# Editing a nanobody against a STAS/SEC14 domain-containing protein

The target is a STAS/SEC14 domain-containing protein from Bacteroidota, possibly a single domain of it: MKNNLLYKIKKDSKGDYLYIKSDDIITLESKINLLESFKNNKALPRNLRIFDSAGSSKLSFTLSGVRELMKKATEVTEEFDSIKYAIILNTALYVAYVIFAETITANSKFSIKVFSTLKAAKIWLEK

The starting binder is a 126-residue nanobody: QVQLVESGGGLVQAGGSLRLSCAASGRSIRLFGMGWFRQAPGKEREIVGAIRLADDSTYYADSVRGRVTISRDYAQNTVYLQMNSLKPEDTAVYYCAATSWYYLNVPTEPEEYEYWGQGTQVTVSS

Here is the predicted structure of the unmutated complex.
């Protein structure tokens, strides 16, 4: 079985954050595994900041999969004070998926936003 | 950036024991996956054992079947490889390796590791 790469811990002026190098095709299983892995690393900050470089990646799941994923995200976030998930994504359809995700996670400790540039994502992660 | 320095290698009689140390500097080992590899003359580098310090998950190669244990000391920023019941076929250069990438499973392939020590020779005499 191939060993899936999940994330790298990086550092900026505000502390540790996660860098994710997303595959060309993103599966629901891969993102659920990613979210569940956060609970396994007790060294992670309680205010977790995530930078996902997805670019032109495709999602192999639908809006019902997005709903399932956001339920998992909210569940995992109970182990944290907050999670901020910035995703850089250029594909119009999948930008719409992330906007849907942002809507259904409103009022939770899990925040997700889509960006077209590194600079914009970093500014948001630093708020 | 993390630098790794192995120590504790040497000559030991078959059946003996040896503890290798891997001292890390630059960053806390708590943020890393750590692995021990070995390379005998004329052979490819192979995994001996590895630990993911985030949750203390471990892997040990079949060739060392219950004869090795990885431990750590966070105060010294060091991981150890305890080797018991040593055999002549354990003779190799032993390398400590580290990775800042978090994988689904404990990484066992050299390509998954970013930082490497210079190695320490272990020689087991018959």
């Amino acid at each position: 079985m191939k060993n899936n790469l999940l994330y790298k811990i990086k550092k900026d002026s505000k502390g540790d954050y996660l860098y994710i190098k997303s595959d060309d095709i993103i599966t629901l299983e891969s993102k659920i595994n990613l979210l569940e892995s956060f609970k396994n690393n007790k060294a992670l900050p309680r205010n977790l900041r995530i930078f996902d470089s997805a670019g032109s990646s495709k999602l192999s799941f639908t809006l019902s999969g997005v709903r399932e994923l956001m339920k998992k995200a909210t569940e995992v976030t109970e182990e944290f004070d907050s999670i901020k998930y910035a995703i850089i994504l250029n594909t119009a359809l999948y930008v719409a998926y992330v906007i849907f995700a942002e809507t259904i996670t409103a009022n939770s400790k899990f925040s997700i936003k889509v960006f077209s540039t590194l600079k914009a994502a970093k500014i948001w992660l630093e708020k | 950036q993390v630098q790794l320095v192995e120590s504790g290698g040497g000559l030991v009689q078959a059946g003996g024991s040896l503890r290798l140390s891997c001292a890390a500097s630059g960053r806390s080992i708590r943020l890393f996956g750590m692995g021990w590899f070995r390379q005998a003359p004329g052979k490819e580098r192979e995994i001996v054992g590895a630990i993911r310090l985030a949750d203390d998950s471990t892997y040990y190669a079949d060739s060392v079947r219950g004869r090795v244990t990885i431990s750590r000391d966070y105060a010294q920023n060091t991981v150890y490889l305890q080797m018991n019941s040593l055999k002549p076929e354990d003779t190799a250069v032993y390398y400590c390796a580290a990775t800042s990438w978090y994988y689904l499973n404990v990484p066992t392939e050299p390509e998954e590791y970013e930082y490497w020590g210079q190695g320490t020779q272990v020689t087991v005499s018959s």

The site comprises target strand residues L6 to I9, K11 and D16, loop residues N3 to L5 and N41 to L44, and helix residues N33 and N40. The binder's CDR3 runs along target N3 to K8, with backbone hydrogen bonds from binder Y102 and L104. In CDR1, binder R27 forms a salt bridge with target D16 and binder L31 rests on target I9, while CDR2 reaches target N41.

Nothing here is measured: a computer model predicts both the structures and every effect on binding. Numbering is sequential along each chain rather than by an antibody scheme. Each mutant is built on and compared with the current lead, initially the starting binder.

## 1. A54H and L104H

Binder A54, in CDR2, rests against target N41. Binder L104, in CDR3, pairs its backbone with target N4 and contacts target N4 and N33. The mutant scores below the starting binder, which remains the lead.

H104 retains those interactions and adds target L6. H54 shifts to target A43, and binder Y102 loses touch with target N41. A bulky ring at 54 may disturb the fit around that loop, but the two edits cannot be judged separately.

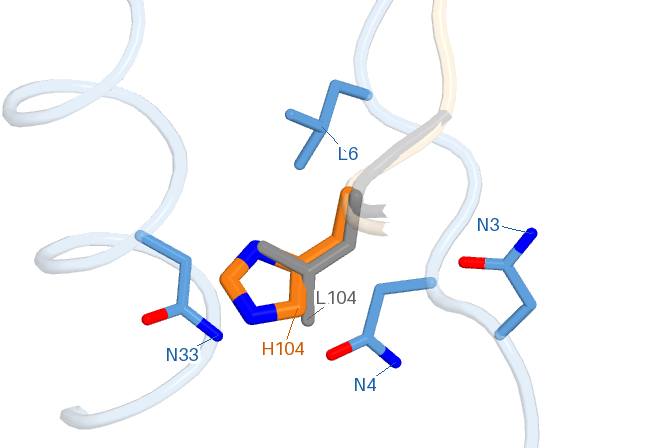
Binder edit L104H beside target N3, N4, L6 and N33, with the old side chain gray, the new one orange and target residues blue. In every panel, a dashed line is a polar contact in that particular model; the description keeps to bonds found in a majority of the models.

## 2. W101L

Binder W101, in CDR3, spreads its large ring over target L5, Y7, K8 and Y19. Leucine here is expected to enhance affinity greatly, and the mutant becomes the current lead.

L101 touches only target L5 and K8, while contact with target N4 passes from binder L104 to Y103. A compact aliphatic side chain may fit better between the target's leucine and the hydrocarbon stem of its lysine, letting the loop settle. Touching more residues need not mean fitting better.

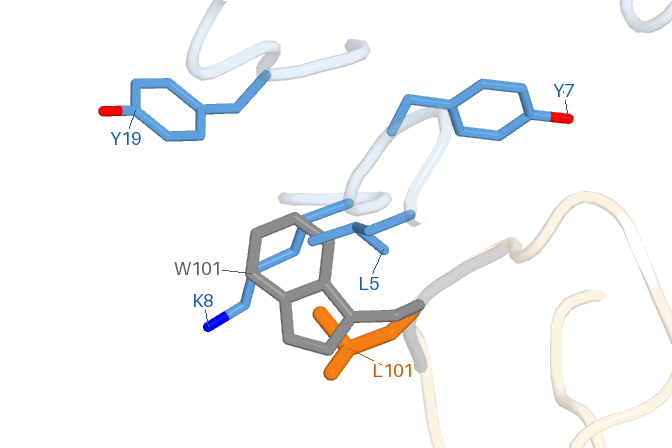
Binder edit W101L with target L5, Y7, K8 and Y19.

## 3. Y103F

Binder Y103, in CDR3, lies against target N3, N4 and L5, and this edit removes its hydroxyl. The mutant scores about level with the current lead and is not kept.

F103 meets the same target residues, suggesting that the ring supplies the useful contact and the hydroxyl adds little.

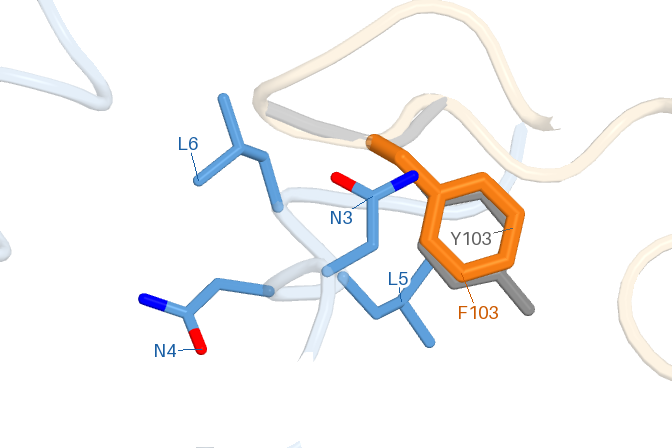
Binder edit Y103F with target N3, N4, L5 and L6.

## 4. Y103P

Proline now replaces the same binder ring over target N3, N4 and L5. The mutant falls far below the current lead and is dropped.

The model finds no reliable placement for the binder, so there are no new contacts to interpret. Proline removes the aromatic surface and restricts the backbone, plausibly distorting the hydrogen-bonded neighbours on either side.

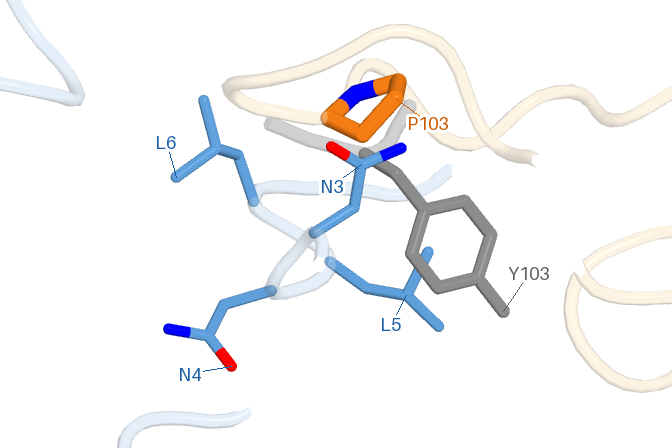
Binder edit Y103P with target N3, N4, L5 and L6.

## 5. Y103K

Here a flexible, positively charged side chain replaces binder Y103 against target N3 to L5. The edit is expected to reduce affinity, so tyrosine stays.

K103 hydrogen-bonds to target N4 and still touches target L5, and binder L104 gains contact with target N4 and L6. However, target N3 loses its contact with position 103 and its hydrogen bonds to binder N105 and E112. The ring may hold N3 in place for those partners.

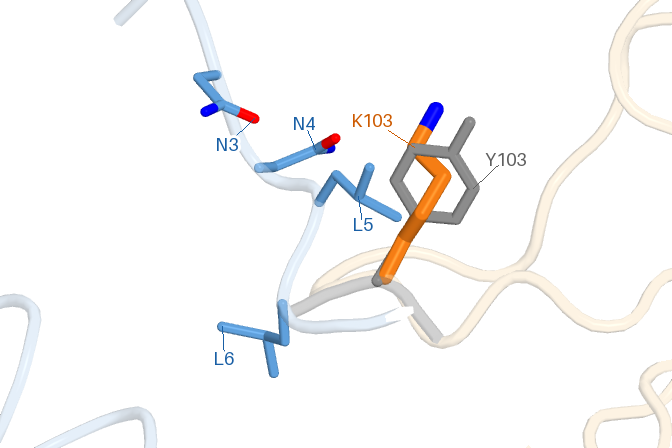
Binder edit Y103K with target N3, N4, L5 and L6.

## 6. Y102G

Binder Y102 pairs its backbone with target L6 and Y7, and also nestles against those residues and target N41. With glycine, predicted affinity is essentially unchanged, and the current lead stands.

G102 preserves the backbone bonds despite losing the side-chain contacts. Elsewhere, binder L104 gains contact with target N33 and binder E112 with target N3, while the salt bridge from binder E114 to target K8 disappears. Position 102 seems to contribute mainly through its backbone.

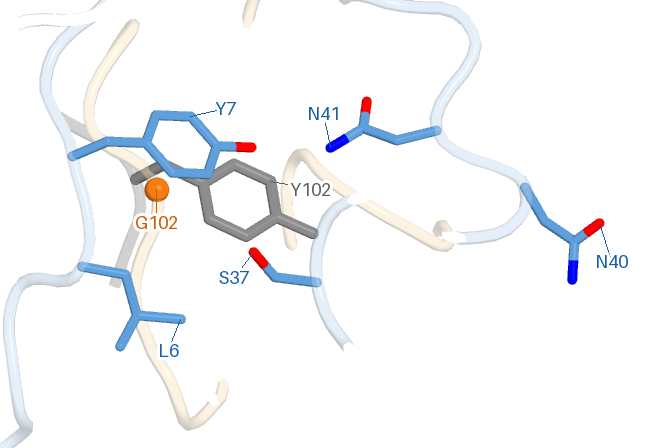
Binder edit Y102G with target L6, Y7, S37, N40 and N41.

## 7. L101W and V106I

Binder L101 sits on target L5 and K8, while binder V106, further along CDR3, only grazes target N3. Together these edits score below the current lead, and neither is kept.

W101 again reaches target Y7 and Y19, and I106 remains peripheral. Binder S100 and L104 gain contact with target K8 and N33 respectively, but S100 loses its backbone pairing with target I9. Given mutant 2, tryptophan is the likelier cause, perhaps by prying the backbones apart.

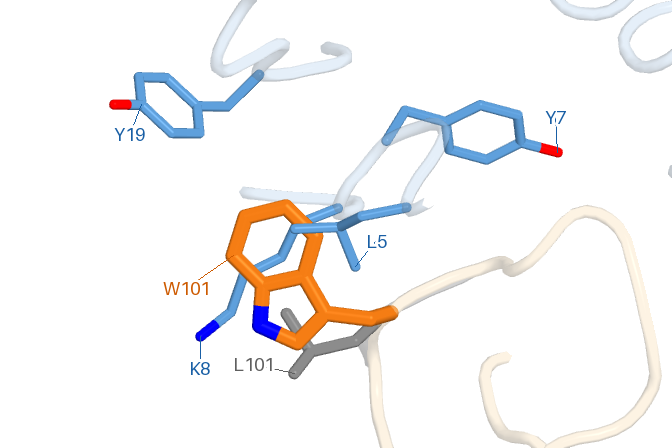
Binder edit L101W with target L5, Y7, K8 and Y19.

## 8. Y102P

Proline takes the place of binder Y102, which pairs with target L6 and Y7 and touches target N41. This is expected to reduce affinity sharply, and the current lead is retained.

No dependable bound arrangement emerges. Since glycine is tolerated, losing the ring is an unlikely explanation. Proline lacks the backbone NH and limits backbone angles, so it probably disrupts the pairing with the target strand.

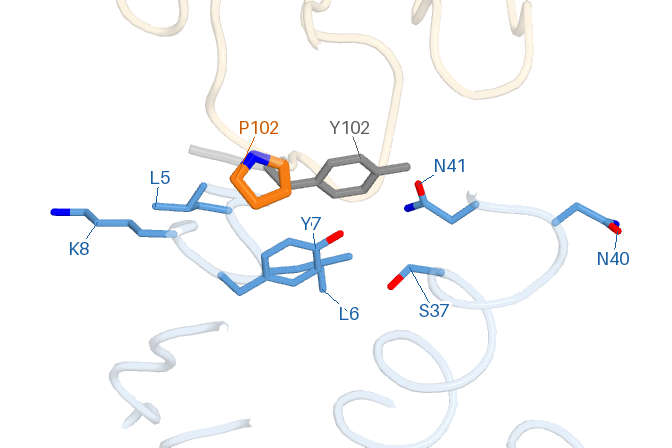
Binder edit Y102P with target L5, L6, Y7, K8, S37, N40 and N41.

## 9. L101F

Phenylalanine replaces binder L101 against target L5 and K8. The mutant scores below the current lead, so leucine remains.

F101 touches the same residues, so the contacts alone do not explain the drop. Together with the tryptophan results, it suggests that a branched aliphatic shape suits this spot better than a rigid ring.

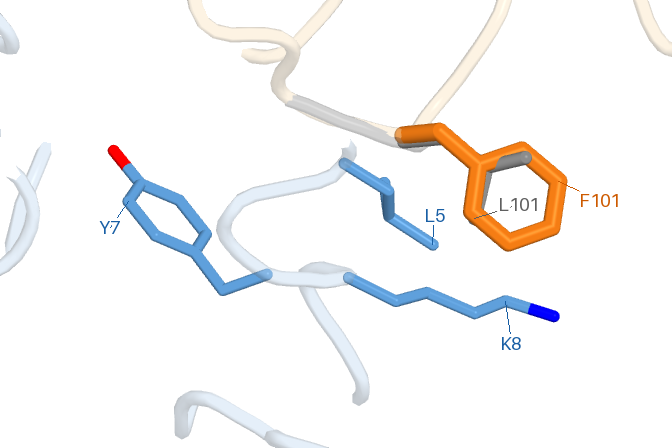
Binder edit L101F with target L5, Y7 and K8.

## 10. E114P

Binder E114, near the end of CDR3, forms a salt bridge with target K8. The proline mutant scores about the same as the current lead and is not carried forward.

P114 has no persistent target contact. Binder L104 gains contact with target N33, and binder A54 leaves target N41. As in mutant 6, the salt bridge appears dispensable, perhaps because water competes for both charges.

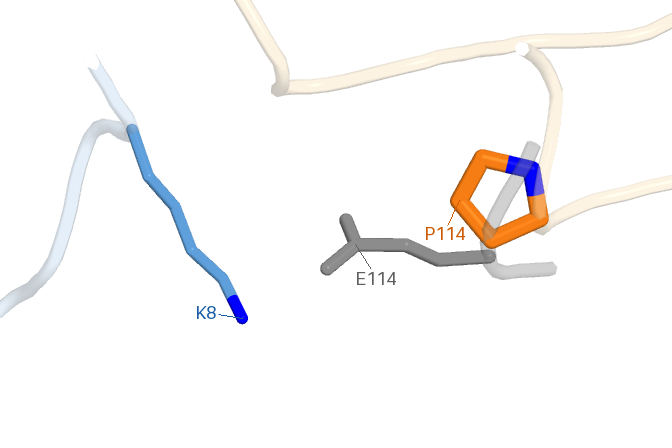
Binder edit E114P with target K8.

## 11. L104Q

In the current lead, binder L104 engages the target only through backbone pairing with N4. Glutamine is expected to enhance affinity, and this mutant takes over as lead, carrying W101L and L104Q.

Q104 keeps the pairing and adds a hydrogen bond to target N33. Its amide can donate and accept hydrogen bonds, which likely suits this helix asparagine better than leucine's hydrocarbon does.

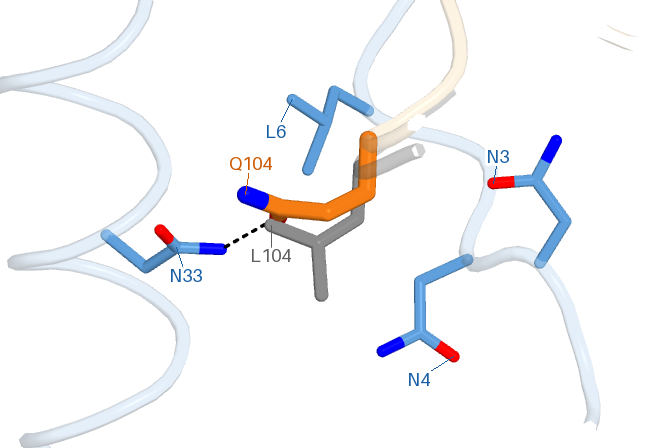
Binder edit L104Q with target N3, N4, L6 and N33.

## 12. D55F and V106N

Binder D55, in CDR2, just brushes target N40, and binder V106 is similarly marginal at target N3. The mutant scores far below the current lead and is discarded.

The complex cannot be modelled with confidence, and the slight original contacts do not explain why. Either edit might upset its own loop's shape, but neither is tested alone.

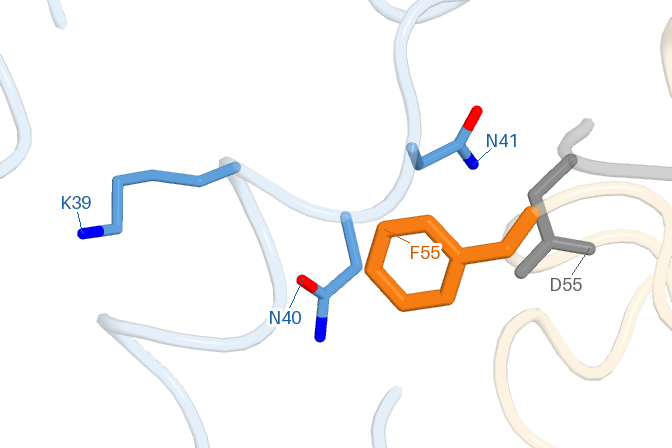
Binder edit D55F, laid onto the earlier design's pose, with target K39, N40 and N41.

## 13. L53P and A54G

In CDR2, binder L53 has no lasting target contact, while binder A54 leans on target N41. The pair is expected to enhance affinity, and both edits join the current lead.

P53 skims target N41, and G54 lies lightly along target N40 to A43. Binder L31 gains contact with target L44, although binder R27 comes near the like-charged target K11. Proline's rigidity and glycine's small size may reshape CDR2 so that CDR1 seats better, but their individual contributions are unknown.

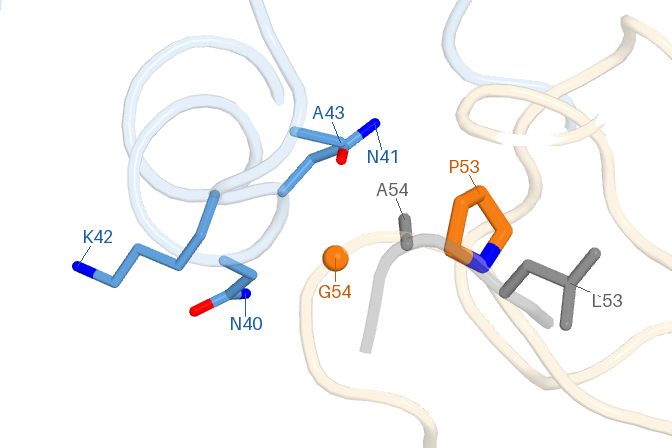
Binder edits A54G and L53P with target N40, N41, K42 and A43.

## 14. G54S and L101W

Binder G54 lightly borders target N40 to A43, and binder L101 contacts target L5 and K8. These edits are expected to reduce affinity greatly, and the current lead stays.

S54 presses on target N41, while W101 touches only target L5 and K8. Binder Q104 trades its hydrogen bond with target N33 for one with target N4, and gains contact with target L6. Tryptophan is already disfavored, and serine may add crowding, though its share is unresolved.

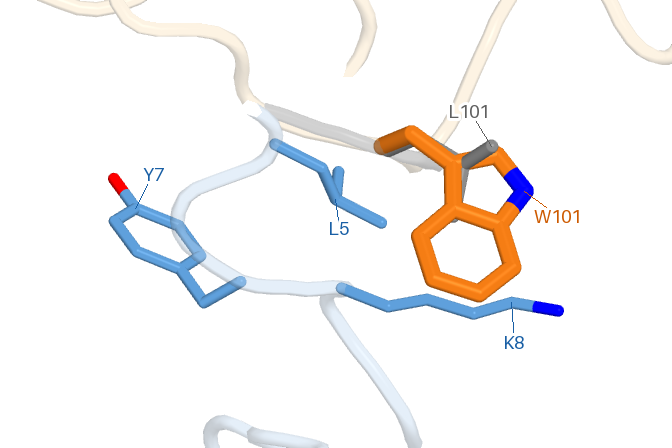
Binder edit L101W with target L5, Y7 and K8.

## 15. Y102F and Y103L

Binder Y102 pairs with target L6 and Y7 and touches target N41, while binder Y103 now covers target N3 and L5. The mutant scores below the current lead and is set aside.

F102 preserves its interactions, L103 touches target N3 to L5, and binder Q104 gains contact with target N4. These contacts offer no clear explanation. Because position 102 tolerates even glycine, losing the ring at 103 is the more plausible cause.

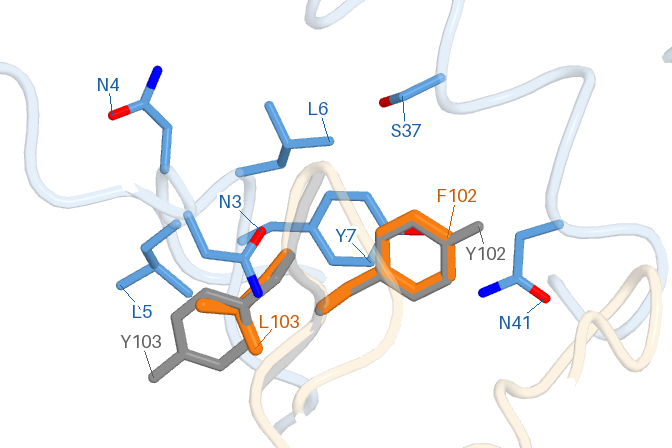
Binder edits Y102F and Y103L with target N3, N4, L5, L6, Y7, S37 and N41.

## The final design

The best design overall is mutant 13, carrying L53P, A54G, W101L and L104Q: QVQLVESGGGLVQAGGSLRLSCAASGRSIRLFGMGWFRQAPGKEREIVGAIRPGDDSTYYADSVRGRVTISRDYAQNTVYLQMNSLKPEDTAVYYCAATSLYYQNVPTEPEEYEYWGQGTQVTVSS

It scores far above the starting binder, and its interface is predicted with confidence.

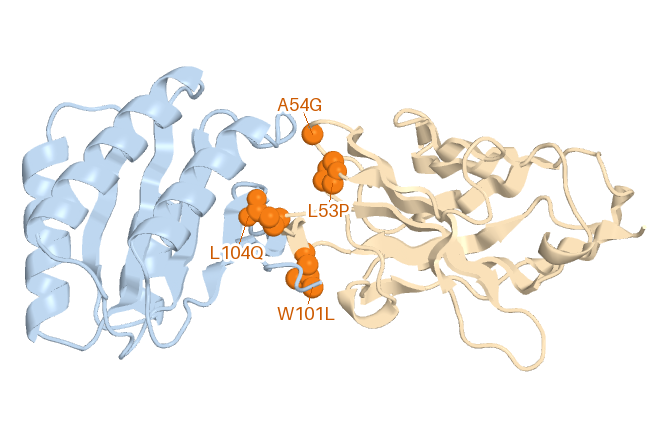
The whole final complex, with the target pale blue, the binder pale orange and side chains that differ from the start as orange spheres.

## What this target wants from a binder

The predictions favor a CDR3 that pairs backbone to backbone with the target: binder 100 with target I9, binder 102 with target L6 and Y7, and binder 104 with target N4. Along this stretch they favor leucine at 101 against target L5 and K8, an aromatic ring at 103 over target N3 and L5, and glutamine at 104 to reach target N33. The side chain at 102 and the salt bridge from 114 appear optional.

Around this core, the favored design combines proline 53 with glycine 54 beside the target's N40 to A43 segment. It also keeps binder L31 against target I9 and L44, binder R27 paired with target D16, and binder N105 and E112 bonded to target N3, though these positions are never varied.

The predictions argue against aromatic rings at 101, proline at 102 or 103, and lysine at 103. Larger side chains at 54, leucine at 103, and the D55F and V106N combination also warrant caution, although that evidence comes only from paired edits.